# A nanobody against a UPAR/Ly6 domain-containing protein

The surface this nanobody covers is made mostly of loops, with aromatic and aliphatic side chains near an acidic residue on a strand. It belongs to a UPAR/Ly6 domain-containing protein from Henosepilachna vigintioctopunctata, and the sequence shown may be just one domain. All structures and binding outcomes here are computed predictions, not measurements.

Target: MDSLPRNEFINVYVRNLRECAEVCQKCTSSNSNSNCKYGGLYREEDCPNGKKTCYRMSYTLNGEKVYQRGCNNDNFCNSQRQRSDIQVLQCYQCTEYFCNTGTLI

Starting nanobody: EVQLVESGGGLVQTGDSLRLSCAASGSNLDIKIMAWFRQAPGKQRELVARVDSDGRARYADFAKVRFTISRDTAKQTVYLQMSSLRPEDTAVYYCAVNAGGRDYWGQGTQVTVSS

Numbering runs sequentially along each chain and follows no antibody scheme. At the start, the binder's framework lies against target Y38, G40, L41, T101 and T103. CDR1 and CDR3 meet target L41 and Y42, while CDR2 reaches target E44, Y97 and F98.

Every substitution is in the binder. Each mutant is built on and compared with the reference, meaning the best design so far.

## Mutant 1: R102→E

Problem: R102 in CDR3 only grazes target N35. What does reversing its charge do?

Solution: Predicted binding is unchanged, and the reference stays. Glutamate finds no steady partner, while binder Q44 loses target I105 and binder D103 loses target N35. These contacts appear to be worth little.

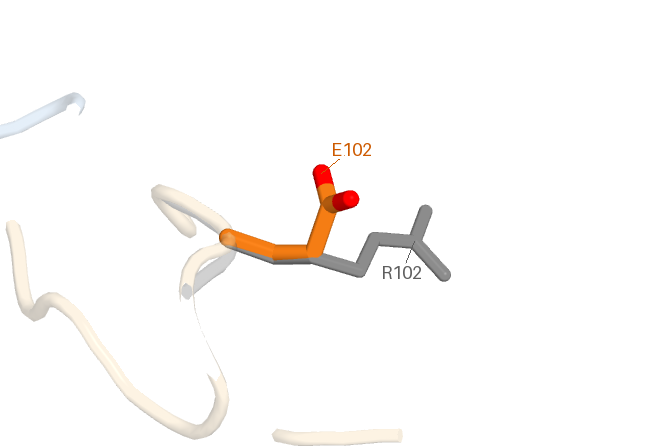
R102→E with the old binder laid onto the new pose, the old side chain gray and the new one orange; target residues, blue in these close-ups, are too distant to be drawn. The close-ups each come from a single predicted structure, whose polar contacts are dashed; a bond that most other predictions lack is treated as absent in the text.

## Mutant 2: R102→S

Problem: Does a small, neutral serine differ from the arginine that brushes target N35?

Solution: The mutant ranks about level and is not kept. Serine makes no lasting target contact. Positive, negative and neutral residues fare alike here, suggesting that the position lies outside the working interface.

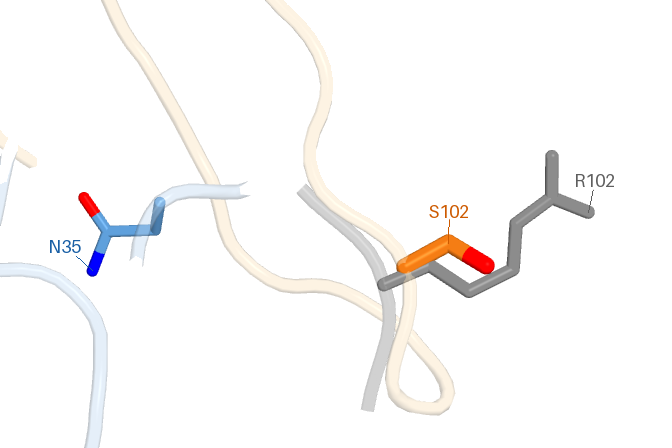
R102→S, shown with target N35.

## Mutant 3: I33→V

Problem: I33 in CDR1 rests against target L41 and Y42. What happens when it is one carbon shorter?

Solution: Predicted affinity holds about steady, so I33 stays. Valine still meets target L41 but no longer reaches Y42. A branched hydrophobic side chain against the leucine seems sufficient.

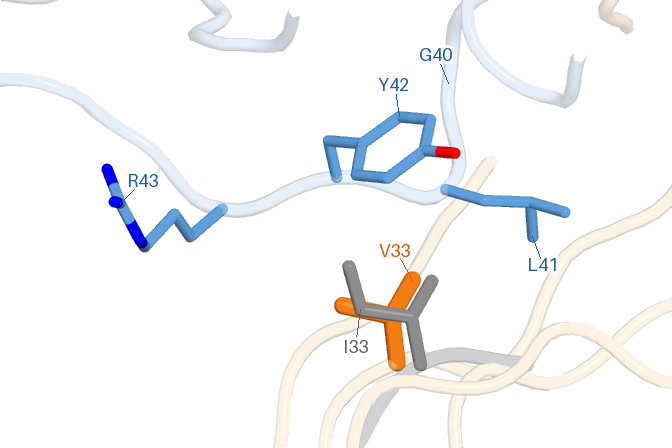
I33→V among target G40, L41, Y42 and R43.

## Mutant 4: D103→V

Problem: D103 in CDR3 touches target N35, L41 and Y42, and hydrogen-bonds to Y42. How does a nonpolar valine compare?

Solution: Predicted binding is greatly improved, and this mutant becomes the reference. Valine lies against target N35 and L41, giving up the contact with Y42. Binder N98 gains a hydrogen bond to the backbone of target L41, and binder W105 now touches that leucine, while binder Q44 loses target I105.

Burying a carboxylate beside a leucine means stripping away its water, a cost that one hydrogen bond may not repay. Valine probably removes that cost and lets its neighbours close around target L41.

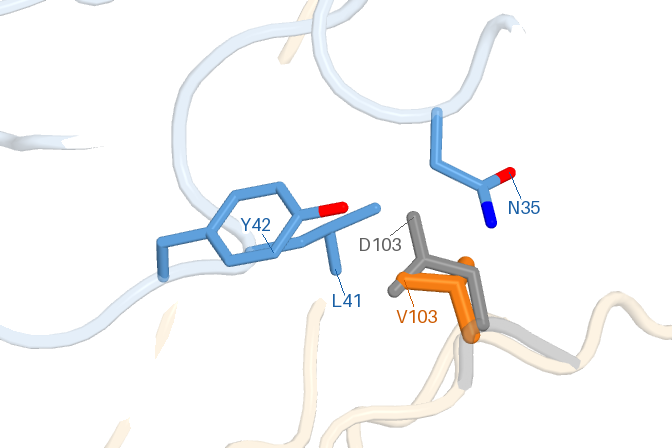
D103→V with target N35, L41 and Y42.

## Mutant 5: N98→S

Problem: N98 in CDR3 now hydrogen-bonds to the backbone of target L41. Can the smaller serine do the same job?

Solution: The mutant ranks far worse, so N98 stays. Serine also bonds to that backbone, which leaves the drop unexplained by the contacts. Asparagine's longer amide may offer better geometry or help shape CDR3.

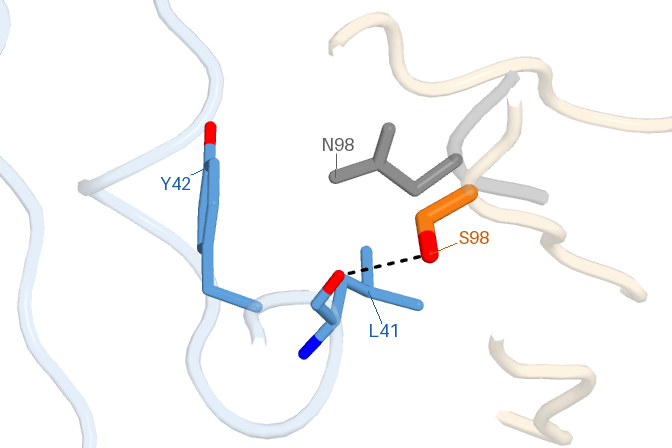
N98→S beside target L41 and Y42.

## Mutant 6: A35→D

Problem: A35 in CDR1 makes only glancing contact with target L41. What follows from placing aspartate there?

Solution: By the model, this mutant is far less likely to bind, and it is dropped. It has no reliable bound pose from which to read contacts. A larger, charged group is plausibly hard to accommodate next to the leucine.

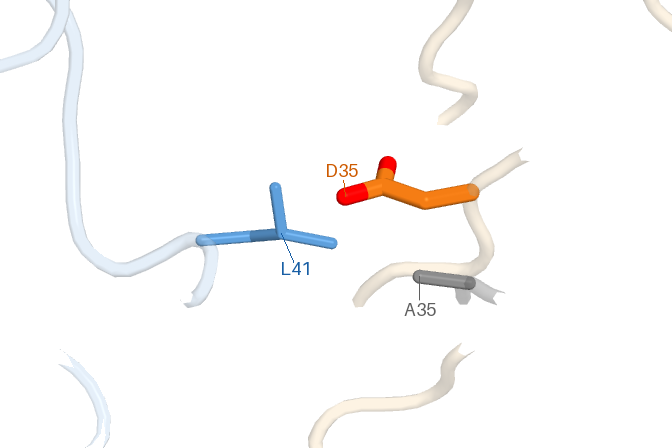
A35→D next to target L41.

## Mutant 7: R50→N

Problem: In the reference, R50 in CDR2 hydrogen-bonds to the backbone of target G40 and Y42 and lies against target G40 and F98. How does asparagine fare?

Solution: Predicted affinity decreases, and R50 is retained. Only the bond to target G40 survives. Asparagine is probably too short to span the two backbone sites and also cover the phenylalanine.

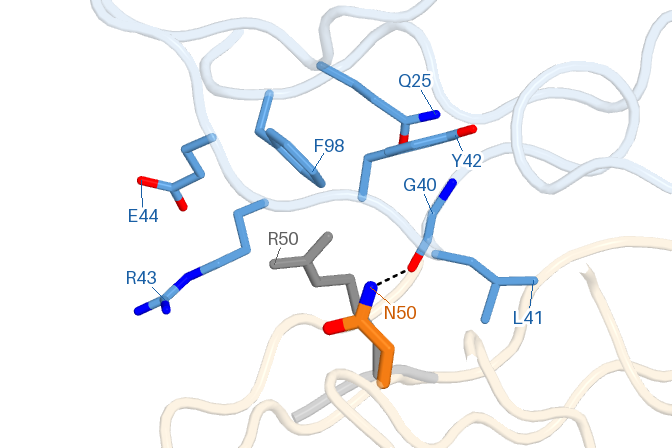
R50→N with target Q25, G40, L41, Y42, R43, E44 and F98.

## Mutant 8: D52→Q

Problem: D52 in CDR2 has no stable contact with the target. What is the effect of a longer, neutral glutamine?

Solution: The mutant is predicted to bind more tightly and becomes the reference, carrying D103→V and D52→Q. Glutamine just reaches target E44. So light a touch explains little, and the gain may come mainly from removing a negative charge near that glutamate.

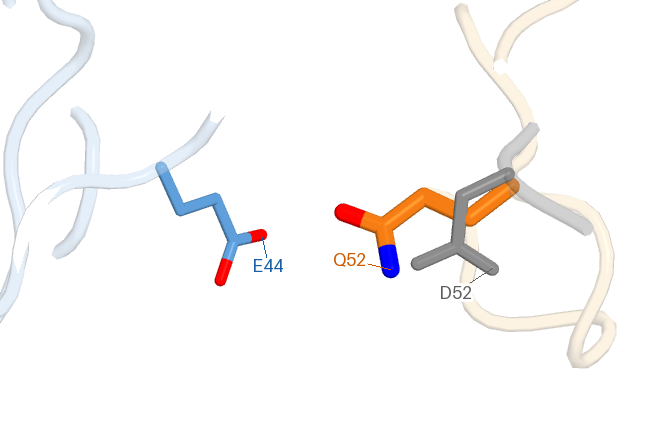
D52→Q near target E44.

## Mutant 9: N98→S

Problem: With binder Q52 in place, N98 still bonds to the backbone of target L41. How does serine perform in this background?

Solution: Predicted binding is sharply reduced, and the reference stands. Serine again keeps the hydrogen bond, so the presence of that bond alone does not account for the preference for asparagine.

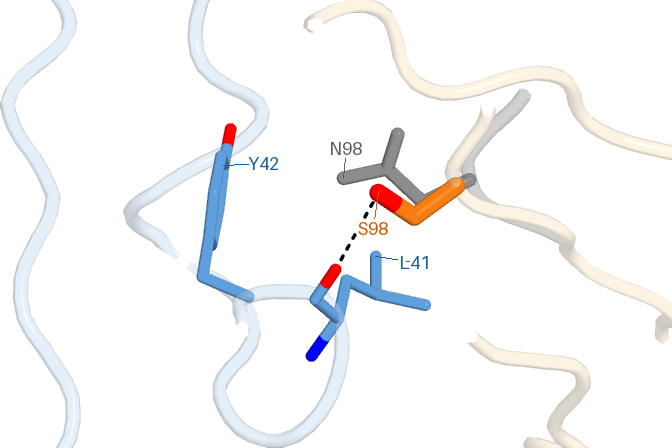
N98→S, shown with target L41 and Y42.

## Mutant 10: A99→V

Problem: A99 in CDR3 makes no steady target contact. What does a bulkier valine change?

Solution: The mutant ranks worse and is set aside. Valine does not engage the target either, so the contacts offer no reason. Its branching may disturb the loop next to binder N98.

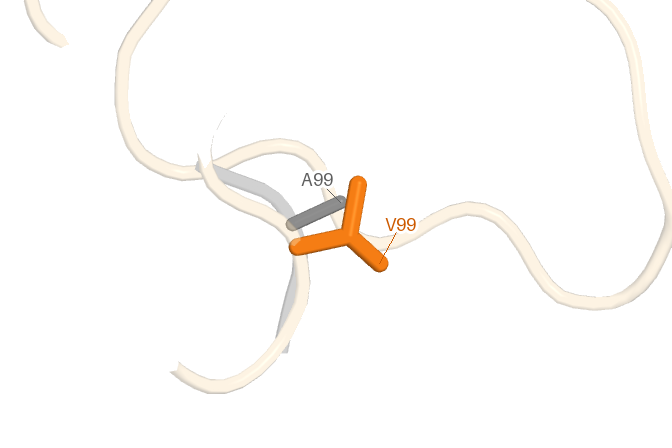
A99→V, with no target residue near enough to be drawn.

## Mutant 11: R50→E

Problem: R50 bonds to the backbone of target G40 and Y42 and contacts target F98. What happens with glutamate in its place?

Solution: Predicted affinity decreases steeply, so R50 stays. The model cannot place this mutant with confidence. Glutamate cannot donate hydrogen bonds as arginine does, and it brings negative charge near target E44, which may explain a larger loss than with asparagine.

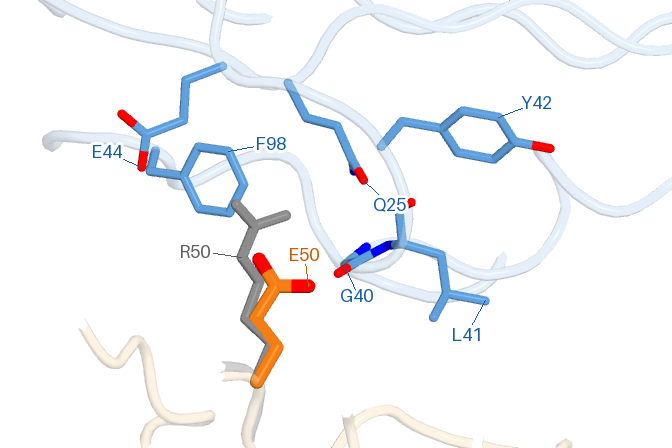
R50→E laid onto the earlier design's pose, with target Q25, G40, L41, Y42, E44 and F98.

## Mutant 12: R58→P

Problem: R58 in CDR2 forms a salt bridge with target E44, hydrogen-bonds to target Y97, and leans on target Y97 and F98. What does proline do here?

Solution: The mutant is predicted to bind much more weakly and is discarded. Proline still touches both aromatic residues, but the salt bridge and hydrogen bond vanish, as does a bond from binder W105 to target N35. Those losses need not be the cause: proline also lacks a backbone NH and could distort the binder locally.

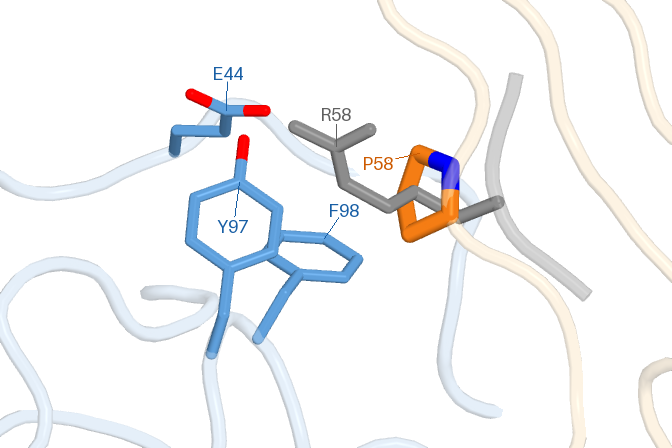
R58→P with target E44, Y97 and F98.

## Mutant 13: N98→S and G101→E

Problem: In CDR3, N98 bonds to the backbone of target L41, while G101 has no steady partner. How do serine and glutamate fare together?

Solution: The pair ranks far worse, and neither is kept. No dependable pose emerges. N98→S is already costly alone, so this mutant cannot reveal what G101→E contributes.

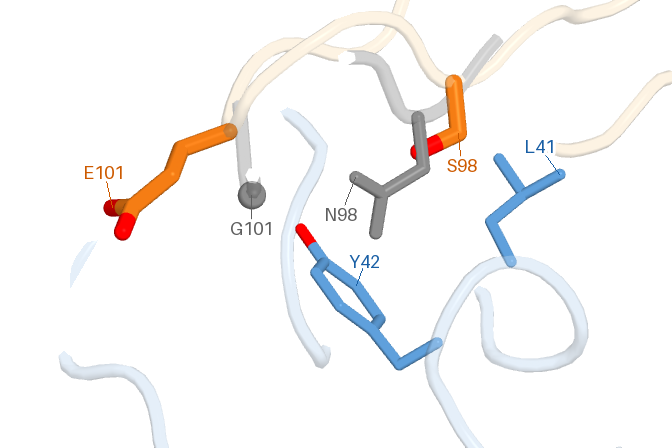
N98→S and G101→E, shown with target L41 and Y42.

## Mutant 14: A35→M

Problem: A35 lightly touches target L41. How does a long, hydrophobic methionine suit this spot?

Solution: Predicted binding is strongly reduced, and A35 remains. The bound arrangement is too uncertain to interpret. Since charged aspartate and nonpolar methionine both do poorly, limited room is the likeliest shared reason.

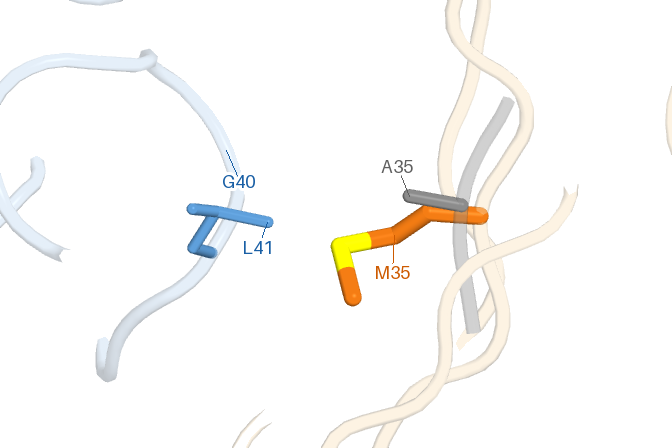
A35→M beside target G40 and L41.

## Mutant 15: A57→T and R58→V

Problem: In CDR2, A57 has no steady target contact, while R58 pairs with target E44, bonds to target Y97 and touches target Y97 and F98. What do threonine and valine do together?

Solution: Predicted affinity increases, and both substitutions enter the reference. T57 stays clear of the target, and V58 keeps only the contact with target F98. Binder Q52 settles against target E44, while binder W105 loses its bond to target N35.

Neither substitution is tested alone, so neither can take the credit. Both residues favor extended backbones and may steady this stretch. The arginine's polar bonds are dispensable here, which points toward backbone disruption as the trouble with proline.

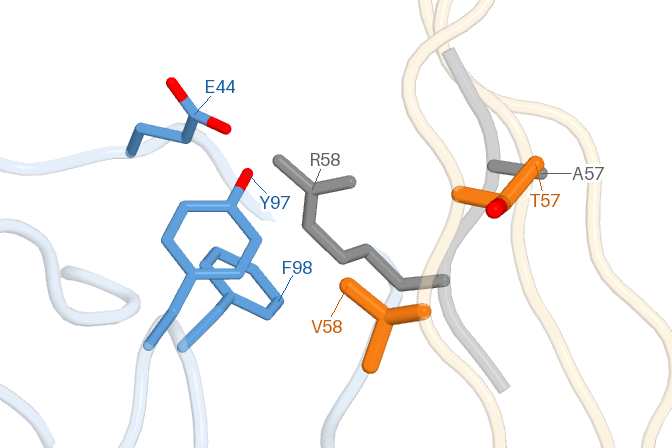
A57→T and R58→V with target E44, Y97 and F98.

## Mutant 16: N98→S

Problem: N98 still bonds to the backbone of target L41 after the changes in CDR2. What does serine give now?

Solution: Once more the mutant is much less likely to bind, by the model, and N98 stays. The hydrogen bond persists and the cause remains unclear, but the penalty holds in every background tested.

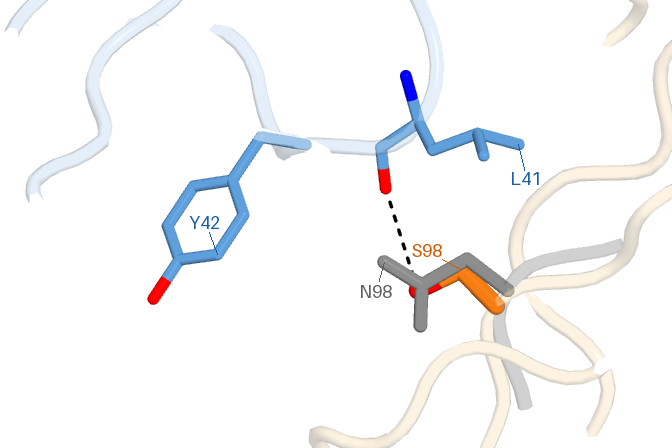
N98→S next to target L41 and Y42.

## Mutant 17: G101→E

Problem: G101 in CDR3 does not steadily touch the target. What does glutamate do on its own?

Solution: The mutant ranks far worse, so glycine stays. Glutamate finds no partner, and binder Q44 regains target I105, neither of which explains the fall. Glycine may allow a backbone turn that CDR3 needs, or the added charge may be unfavorable.

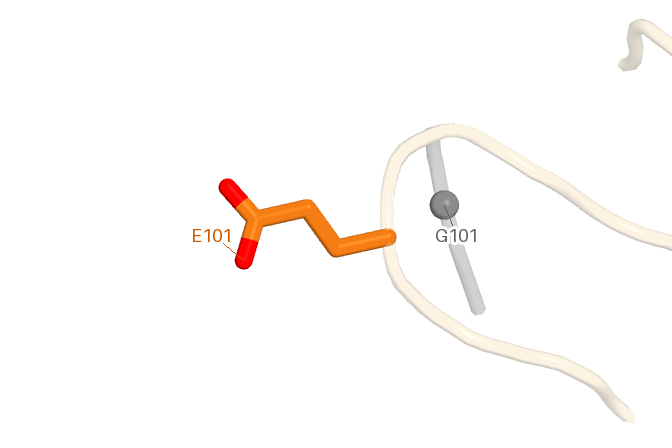
G101→E, with no target residue close enough to appear.

## Mutant 18: D54→G

Problem: D54 in CDR2 has no lasting target contact. What happens when its side chain is removed?

Solution: Predicted binding is essentially unchanged, and the reference is kept. Glycine makes no steady contact, and binder Q52 loses its packing against target E44. That packing seems to add little, consistent with charge removal being the benefit at binder position 52.

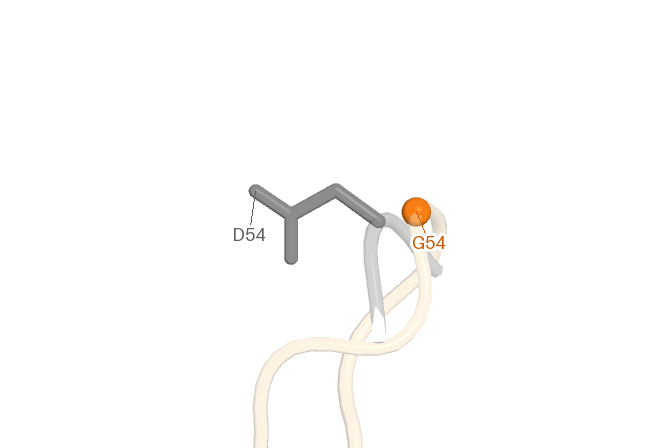
D54→G, with no target residue within drawing distance.

## The final design

The best design is mutant 15, carrying D52→Q, A57→T, R58→V and D103→V. It ranks far better than the starting nanobody, and its interface is predicted with confidence.

Final nanobody: EVQLVESGGGLVQTGDSLRLSCAASGSNLDIKIMAWFRQAPGKQRELVARVQSDGRTVYADFAKVRFTISRDTAKQTVYLQMSSLRPEDTAVYYCAVNAGGRVYWGQGTQVTVSS

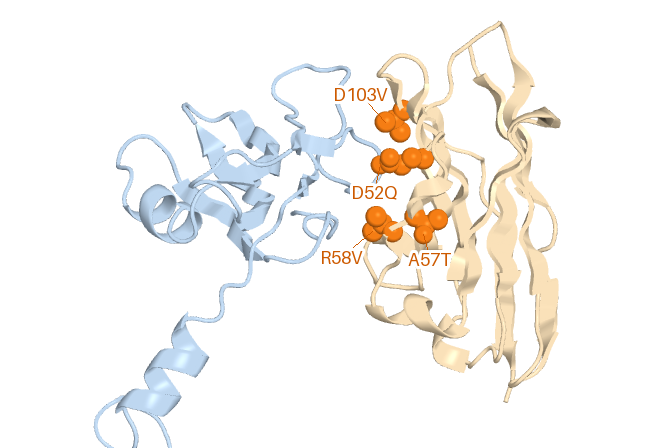
The whole final complex, with the target pale blue, the binder pale orange and the side chains that differ from the start as orange spheres.

## What this target wants from a binder

The predictions favor a nonpolar surround for target L41, supplied by binder I33, F37, A96, V103 and W105. Replacing aspartate with valine at binder 103 gives the largest predicted gain. Binder 33 accepts isoleucine or valine, while binder 35 does best as a small alanine.

The target backbone from G40 to Y42 calls for well-placed hydrogen-bonding groups, with the model preferring arginine at binder 50 and asparagine at binder 98. Near target E44, it favors neutral glutamine over aspartate at binder 52, while binder R56 keeps a salt bridge. Valine at binder 58 covers target F98 and is favored together with T57. The framework also contacts target Y38, G40, T101 and T103, though no substitution tests those contacts.

The predictions argue against acidic residues at binder 35, 50, 52, 101 and 103, bulk at 35 and 99, asparagine at 50, serine at 98 and proline at 58. Binder 54 and 102 tolerate the changes tried, but distance from the target does not guarantee such freedom: the model favors keeping A99 and G101 in CDR3, although neither makes a steady contact.